The starting design is an 87-residue helical minibinder set against a Fido domain-containing protein from the Sinorhizobium/Ensifer group. Its third helix lies across a largely nonpolar helical face of the target, with the other helices and a long tail alongside. All structures and binding outcomes here are computed predictions, not measurements.

Target: MKPISFDALVQAHDLTIKRHGGLPGIRDEGAIRGAIARPVNVALYEDDVTAGRLAAAVCVGIAKAYGFTDGNKRAALFALAMQLLILGFKLDASQKDTRDVIWAVADGNIGEAELAVWVDAHLLPTDH

Starting binder: MSKQEKMEKALKELLKKPLDEIFEEIEKNAESTGITPAIILLMVLAAAMMLAVPGEDPEESKQNLKQPKDLLDHEDKFGLDFAKDDN

Structure prediction before any mutation:
Amino acid sequence: MKPISFDALVQAHDLTIKRHGGLPGIRDEGAIRGAIARPVNVALYEDDVTAGRLAAAVCVGIAKAYGFTDGNKRAALFALAMQLLILGFKLDASQKDTRDVIWAVADGNIGEAELAVWVDAHLLPTDH
Amino acid sequence: MSKQEKMEKALKELLKKPLDEIFEEIEKNAESTGITPAIILLMVLAAAMMLAVPGEDPEESKQNLKQPKDLLDHEDKFGLDFAKDDN
């Protein structure tokens, strides 16, 4: 199980801040690195792990860690996309539904297990 | 070759194309899969960001891979919009 690149996520965050606004920078690098590592620990210690479970782990980790000054929800979306690509999947959902589910996670309205179920229901293999 | 390696190879081949051809492939993929073009662009952007990280294969340095900024500058073509929200 390969985690996403810290440098790739930071690049994604920086570009989205520059384009869409918000305060730049990292508030807590350790929190970001810890969130990136979450899928590795899930795969190591949990049985019957799905792609959605792994992608949800990093997505929720980034969304709720407050590791970036601003744009943690946007970074969580990129983390989800990057982790799915590494696992061999793309997301089969609308932009609106995807954004709504990320916001629901950040607001505490759905949990990590619920996100994992949603992601698993919206996968398409990248070889299509 | 792993799923990851197959995916990375396919995305590198896509990112060598002129931007108009990349966007044409995005539209074609969206039509065939039913996934919105915005999400396909998101996935291509994510891939470009992963491939742009330092440590690039020297043998691929002769390849003109499109960079994340090149794609992001045209995000509005498909309605991909990360409008600022309250953090």
């Amino acid at each position: 199980m390969k985690p996403i690149s810290f440098d790739a996520l930071v690049q994604a965050h920086d570009l989205t801040i520059k384009r869409h606004g918000g305060l730049p920078g990292i508030r807590d690098e350790g929190a970001i690195r810890g969130a990136i590592a979450r899928p590795v620990n899930v795969a190591l210690y949990e049985d019957d792990v799905t792609a959605g479970r792994l992608a949800a782990a990093v997505c929720v980790g980034i969304a709720k860690a407050y590791g970036f000054t601003d744009g943690n929800k946007r970074a969580a979306l990129f983390a989800l996309a990057m982790q799915l690509l590494i696992l061999g999947f793309k997301l089969d959902a609308s932009q609106k539904d995807t954004r709504d589910v990320i916001w629901a996670v950040a607001d505490g309205n759905i949990g990590e297990a619920e996100l994992a179920v949603w992601v698993d229901a919206h996968l398409l293999p990248t070889d299509h | 070759m792993s799923k990851q390696e197959k995916m990375e190879k396919a995305l590198k081949e896509l990112l060598k194309k002129p931007l108009d051809e990349i966007f044409e492939e995005i539209e074609k993929n969206a039509e065939s899969t039913g996934i919105t073009p915005a999400i396909i662009l998101l996935m291509v952007l994510a891939a470009a960001m992963m491939l742009a990280v330092p440590g690039e294969d020297p043998e691929e340095s002769k390849q003109n891979l499109k960079q994340p900024k090149d794609l992001l500058d045209h995000e509005d073509k498909f309605g991909l919009d990360f409008a600022k929200d309250d953090n």

The third helix covers target Leu77, Phe78, Ala81, Met82 and Leu85. The second meets target Lys90, the fourth meets Arg19 and His20, and the tail reaches Lys73 and Arg99. Each step mutates the incumbent, the best binder so far.

Step 1 pairs Leu72Phe with Asn87Asp. Binder Leu72, in the fourth helix, rests on target Leu15 and Arg19, while terminal Asn87 makes a backbone hydrogen bond to target Lys73. The change is predicted to hurt binding badly and is dropped. The variant cannot be placed reliably, so its contacts offer no explanation.

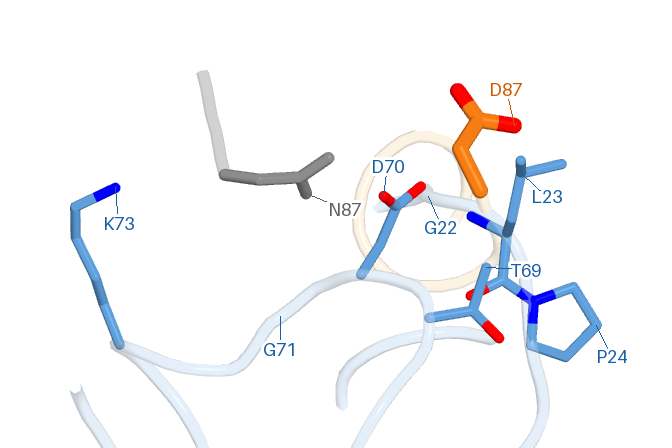
Asn87Asp overlaid on the earlier pose near target Gly71 and Lys73, with the old side chain gray, the new one orange and target residues blue. Each close-up shows one of several predicted models, with close polar atoms joined by dashes; the text follows the consensus of the predictions, so the two can differ.

Step 2 is Asp85Tyr, in the tail, where the aspartate forms a salt bridge with target Arg99 and touches Trp103. With this mutation, predicted affinity rises sharply, and the variant becomes the incumbent. The tyrosine lies against target Leu77, Arg99 and Ile102, and binder Lys84 gains a backbone hydrogen bond to target Trp103. Covering nonpolar surface with a ring is probably worth more here than the salt bridge.

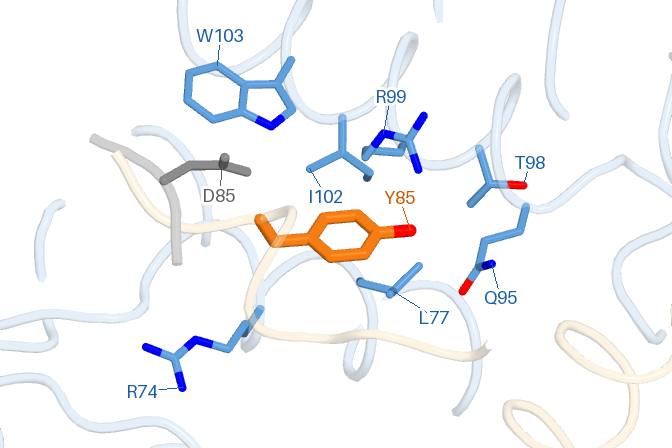
Asp85Tyr in the new pose, among target Leu77, Arg99, Ile102 and Trp103.

Step 3 combines Ile39Gln and Tyr85Asp. Binder Ile39, in the third helix, contacts target Leu91, Ser94 and Gln95, and the tyrosine holds the patch just described. In brief, the prediction is much worse, and the incumbent stays. No trustworthy pose emerges. Undoing step 2 could explain the loss by itself, leaving the glutamine's share unknown.

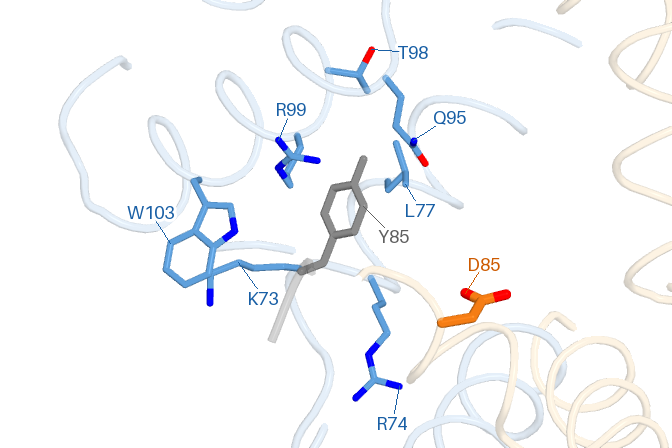
Tyr85Asp overlaid on the earlier pose near target Leu77, Arg99 and Trp103.

Step 4 makes Met7Phe and Met50Val. Binder Met7, in the first helix, touches target Leu85 and Thr126; binder Met50, in the third, touches target Met82 and Leu85. Affinity is estimated to be lower than the incumbent's, so both methionines stay. The phenylalanine keeps the same partners, but the valine reaches only target Met82. Its shortness may be responsible, though neither mutation is tested alone.

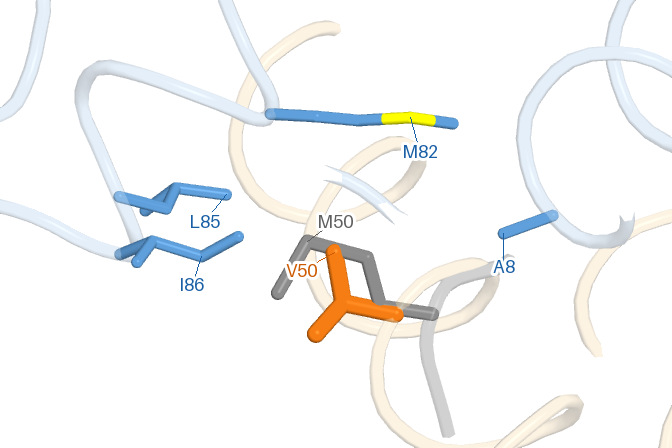
Met50Val beside target Met82, Leu85 and Ile86.

Step 5, Ile39Leu, reshapes the side chain facing target Leu91, Ser94 and Gln95. The model estimates that this diminishes binding, and isoleucine is retained. Leucine meets the same residues, so the contacts do not explain the decline. Perhaps isoleucine's branch near the backbone fits more snugly.

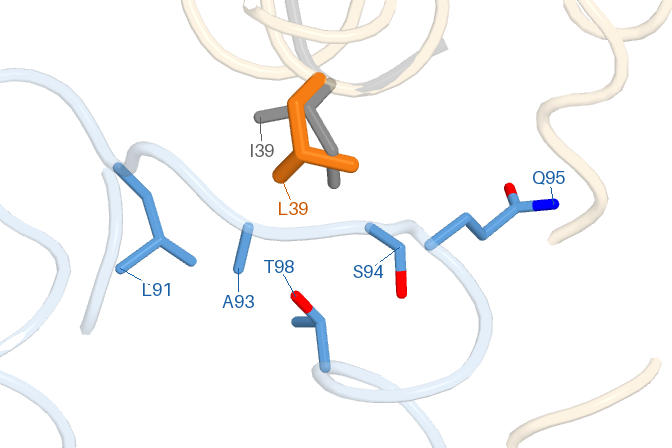
Ile39Leu against target Leu91, Ser94 and Gln95.

Step 6 is Met43Val, at a third-helix position that spans target Ala81, Leu85 and Lys90. Introduce it and what you get is a predicted decline in binding, so it is discarded. Valine loses target Ala81, and binder Asp73 loses a salt bridge to target Arg19, although the tail gains one to Lys73. Methionine's reach seems to matter.

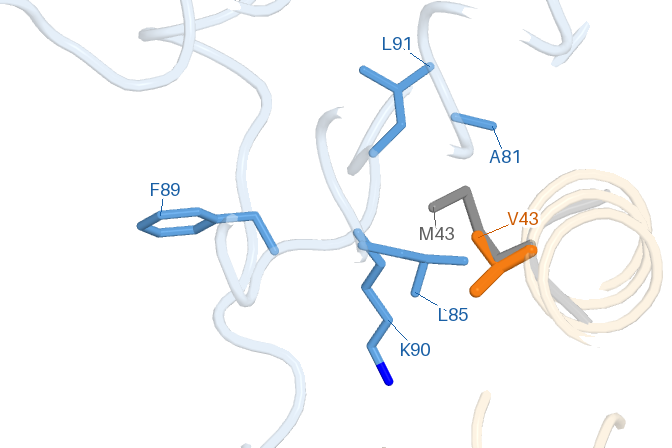
Met43Val facing target Ala81, Leu85 and Lys90.

Step 7 brings Asp73Tyr in the fourth helix and Asp86Tyr in the tail. These aspartates form salt bridges with target Arg19 and Arg74, respectively. The change severely hurts modelled binding and is not kept. The pose is uncertain, but tyrosine cannot replace either charge pairing, a plausible cost.

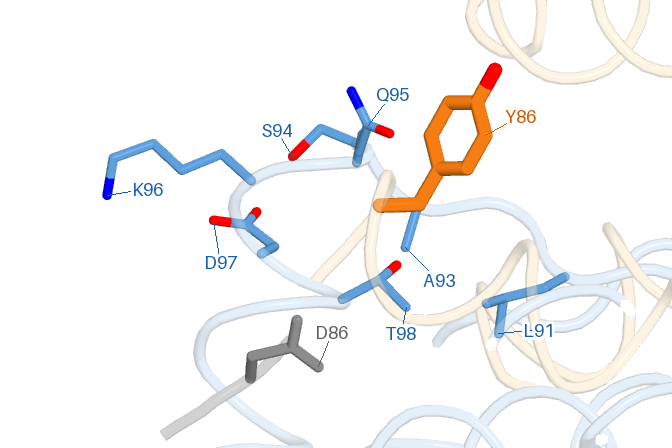
Asp86Tyr overlaid on the earlier pose, with target Ser94, Gln95 and Lys96.

Step 8 tries Leu45Phe, where the third helix touches target Phe78. Affinity is expected to stay about where it is, and the incumbent stands. The ring adds target Ala12 and Leu15, while binder Pro68 loses target Leu15 and binder Glu75 loses its packing against target His20. Gains and losses may cancel.

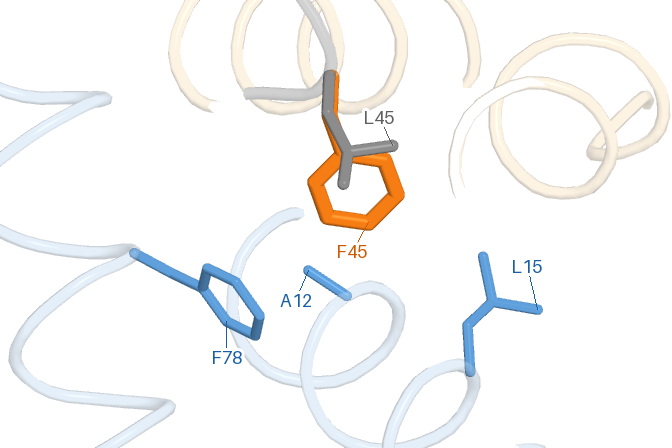
Leu45Phe near target Ala12, Leu15 and Phe78.

Step 9 joins Leu11Tyr and Asn29Glu. Binder Leu11, in the first helix, has no lasting target contact; binder Asn29, in the second, hydrogen-bonds to target Lys90. In a word, the prediction is better, and both mutations carry forward. The tyrosine reaches target Leu85, and the glutamate forms a salt bridge with Lys90. Wider nonpolar coverage, charge pairing or both could account for the gain.

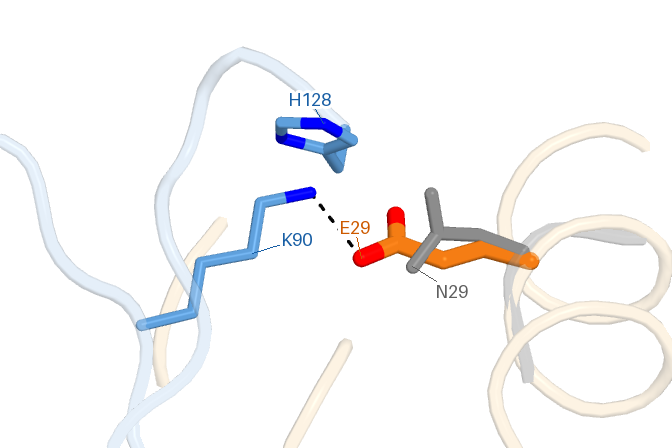
Asn29Glu with target Lys90 and His128.

Step 10 applies Tyr11Leu and Met43Val. Both old side chains touch target Leu85, and the methionine also meets Ala81 and Lys90. Estimated affinity is far below that of the incumbent, which remains. The leucine loses steady contact, and the valine again misses target Ala81. The drop exceeds that in step 6, suggesting that binder Tyr11 contributes.

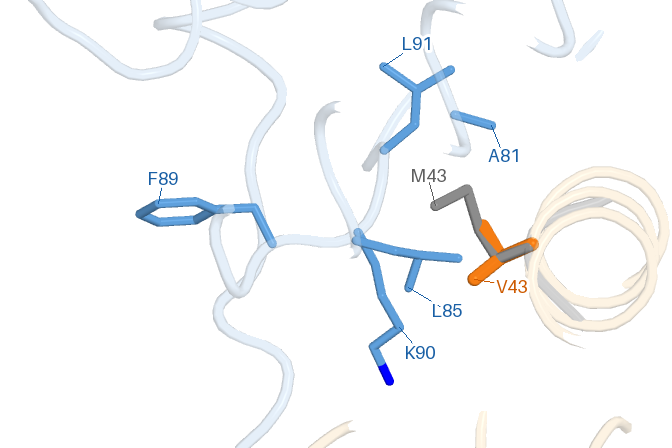
Met43Val beside target Ala81, Leu85 and Lys90.

Step 11 combines Ile39Ala, Ala46Lys and Leu72Met. Binder Ile39 sits against target Leu91, Ser94, Gln95 and Thr98; binder Ala46, in the third helix, against target Ala81; and binder Leu72 against target Leu15, Thr16 and Arg19. The model estimates greatly diminished binding, and none is kept. Without a dependable pose, an emptied pocket and a buried charge are only possible explanations.

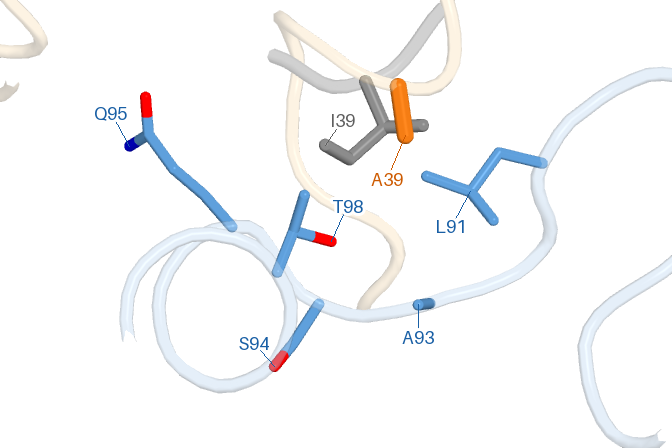
Ile39Ala overlaid on the earlier pose near target Leu91, Gln95 and Thr98.

Step 12 pairs Met43Phe with Leu80Ala. The methionine spans target Ala81, Leu85 and Lys90, while the tail leucine only grazes target Gln95. Make these mutations and you get a steep fall in predicted binding, so the incumbent holds. The model finds no convincing placement. A rigid ring may not fit where methionine bends, but the tail mutation could also be responsible.

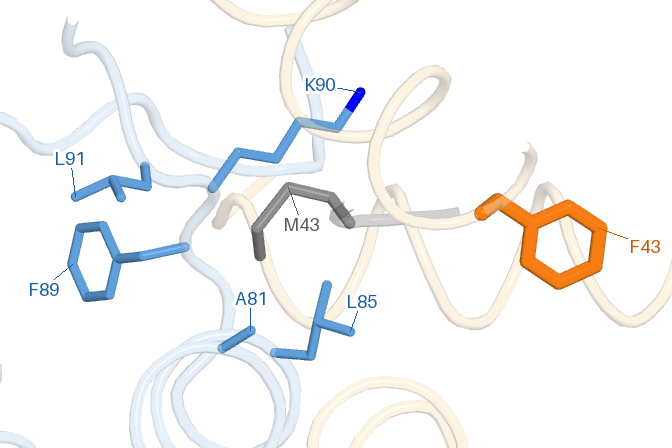
Met43Phe overlaid on the earlier pose near target Ala81, Leu85 and Lys90.

Step 13 introduces Thr36Asp, Pro68Phe and Ala83Gly. The threonine, in the loop before the third helix, brushes target Ala93, Ser94 and Gln95. The fourth-helix proline skims target Leu15, and the tail alanine rests on His20. The change is predicted to help binding, and all three join the incumbent. The aspartate hydrogen-bonds to the backbone of target Gln95, the phenylalanine covers target Ala12, Leu15 and Phe78, and the glycine hardly reaches His20. The new bond and aromatic packing are plausible contributors, though neither is isolated.

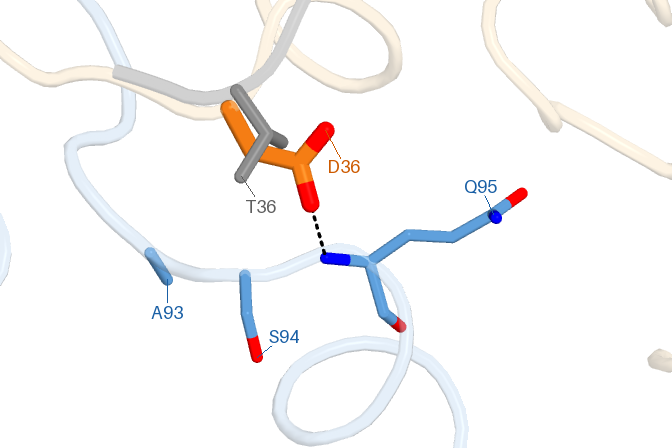
Thr36Asp next to target Ala93, Ser94 and Gln95.

Step 14 is Glu75Ser. This fourth-helix glutamate forms a salt bridge with target Arg19 and a hydrogen bond with His20. With serine there, computed affinity hardly moves, and the incumbent is unchanged. Serine keeps the hydrogen bond, so this particular salt bridge may add little, although contacts also shift elsewhere.

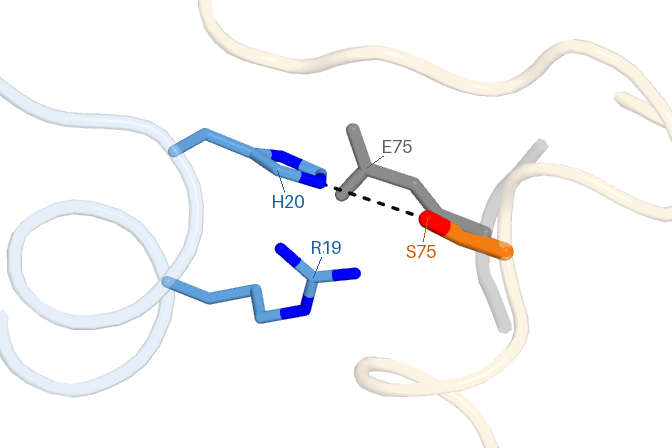
Glu75Ser beside target Arg19 and His20.

Step 15 makes Ala46Lys and Gly79Asp. The alanine faces target Ala81, and the tail glycine hydrogen-bonds through its backbone to target Gln95. Summed up, the forecast is far worse, and both are dropped. No pose is credible. As in step 11, lysine may be too large and charged for this spot, but it is never tested alone.

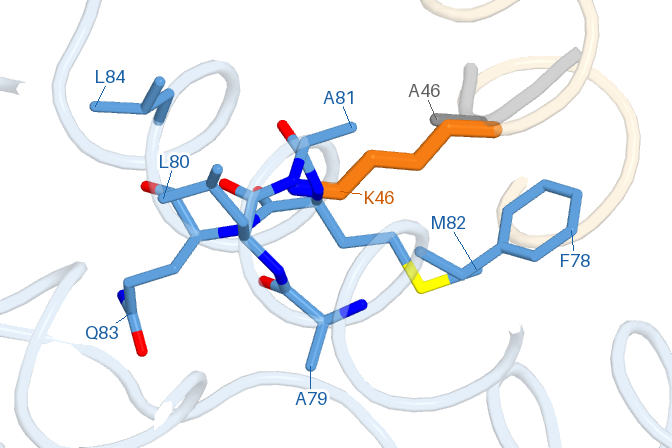
Ala46Lys overlaid on the earlier pose near target Phe78, Ala81 and Met82.

Step 16 puts Leu42Glu and Ala47Lys into the third helix. The leucine lies on target Leu77 and Ala81, and the alanine just reaches Leu85. Affinity is estimated to be much lower than the incumbent's, and neither is kept. The binder shifts: the glutamate has no steady partner, the lysine only brushes target Gln11 and Leu15, and packing against target Lys90 and Leu124 is lost. Charges probably suit this nonpolar face poorly, since burying them means stripping away water.

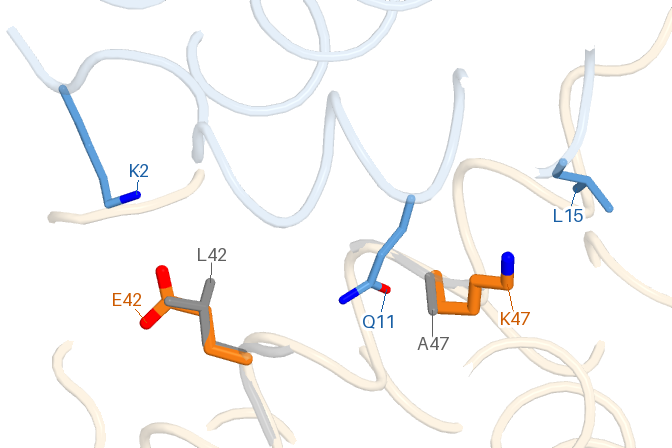
Leu42Glu and Ala47Lys in the new pose, with target Lys2, Gln11 and Leu15.

The best design overall comes from step 13 and carries Leu11Tyr, Asn29Glu, Thr36Asp, Pro68Phe, Ala83Gly and Asp85Tyr. It is predicted to bind far better than the start, with a confidently modelled interface.

Final binder: MSKQEKMEKAYKELLKKPLDEIFEEIEKEAESTGIDPAIILLMVLAAAMMLAVPGEDPEESKQNLKQFKDLLDHEDKFGLDFGKYDN

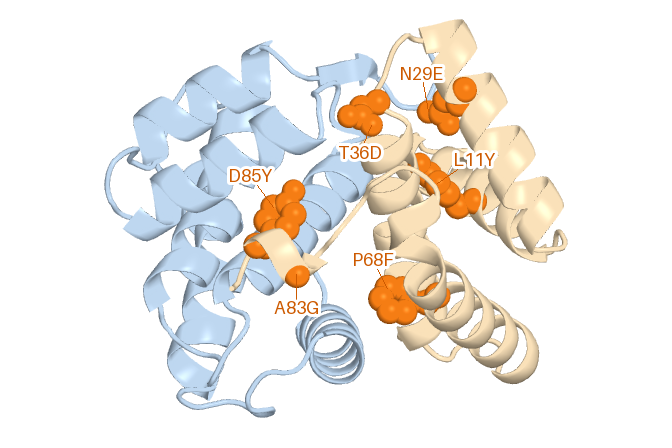
The final complex, with the target pale blue, the binder pale orange and side chains that differ from the start as orange spheres.

The predictions favor a nonpolar third helix with closely fitted shapes: isoleucine rather than leucine at binder position 39, long methionine at 43, and probably Leu42, small Ala46 and Met50. Around that core they favor aromatic rings, most clearly binder Tyr85 against target Leu77, Arg99 and Ile102. Binder Tyr11 and Phe68 have support only from combined mutations.

At the rim, the favored design sets binder Glu29, Asp73 and Asp86 opposite target Lys90, Arg19 and the Lys73–Arg74 pair, while binder Asp36 bonds to the backbone of target Gln95. Binder position 45 tolerates phenylalanine, and 75 tolerates serine. The predictions argue against shortening the core methionines, putting charges into the third helix's nonpolar face, or trading binder Asp73 and Asp86 together for tyrosines.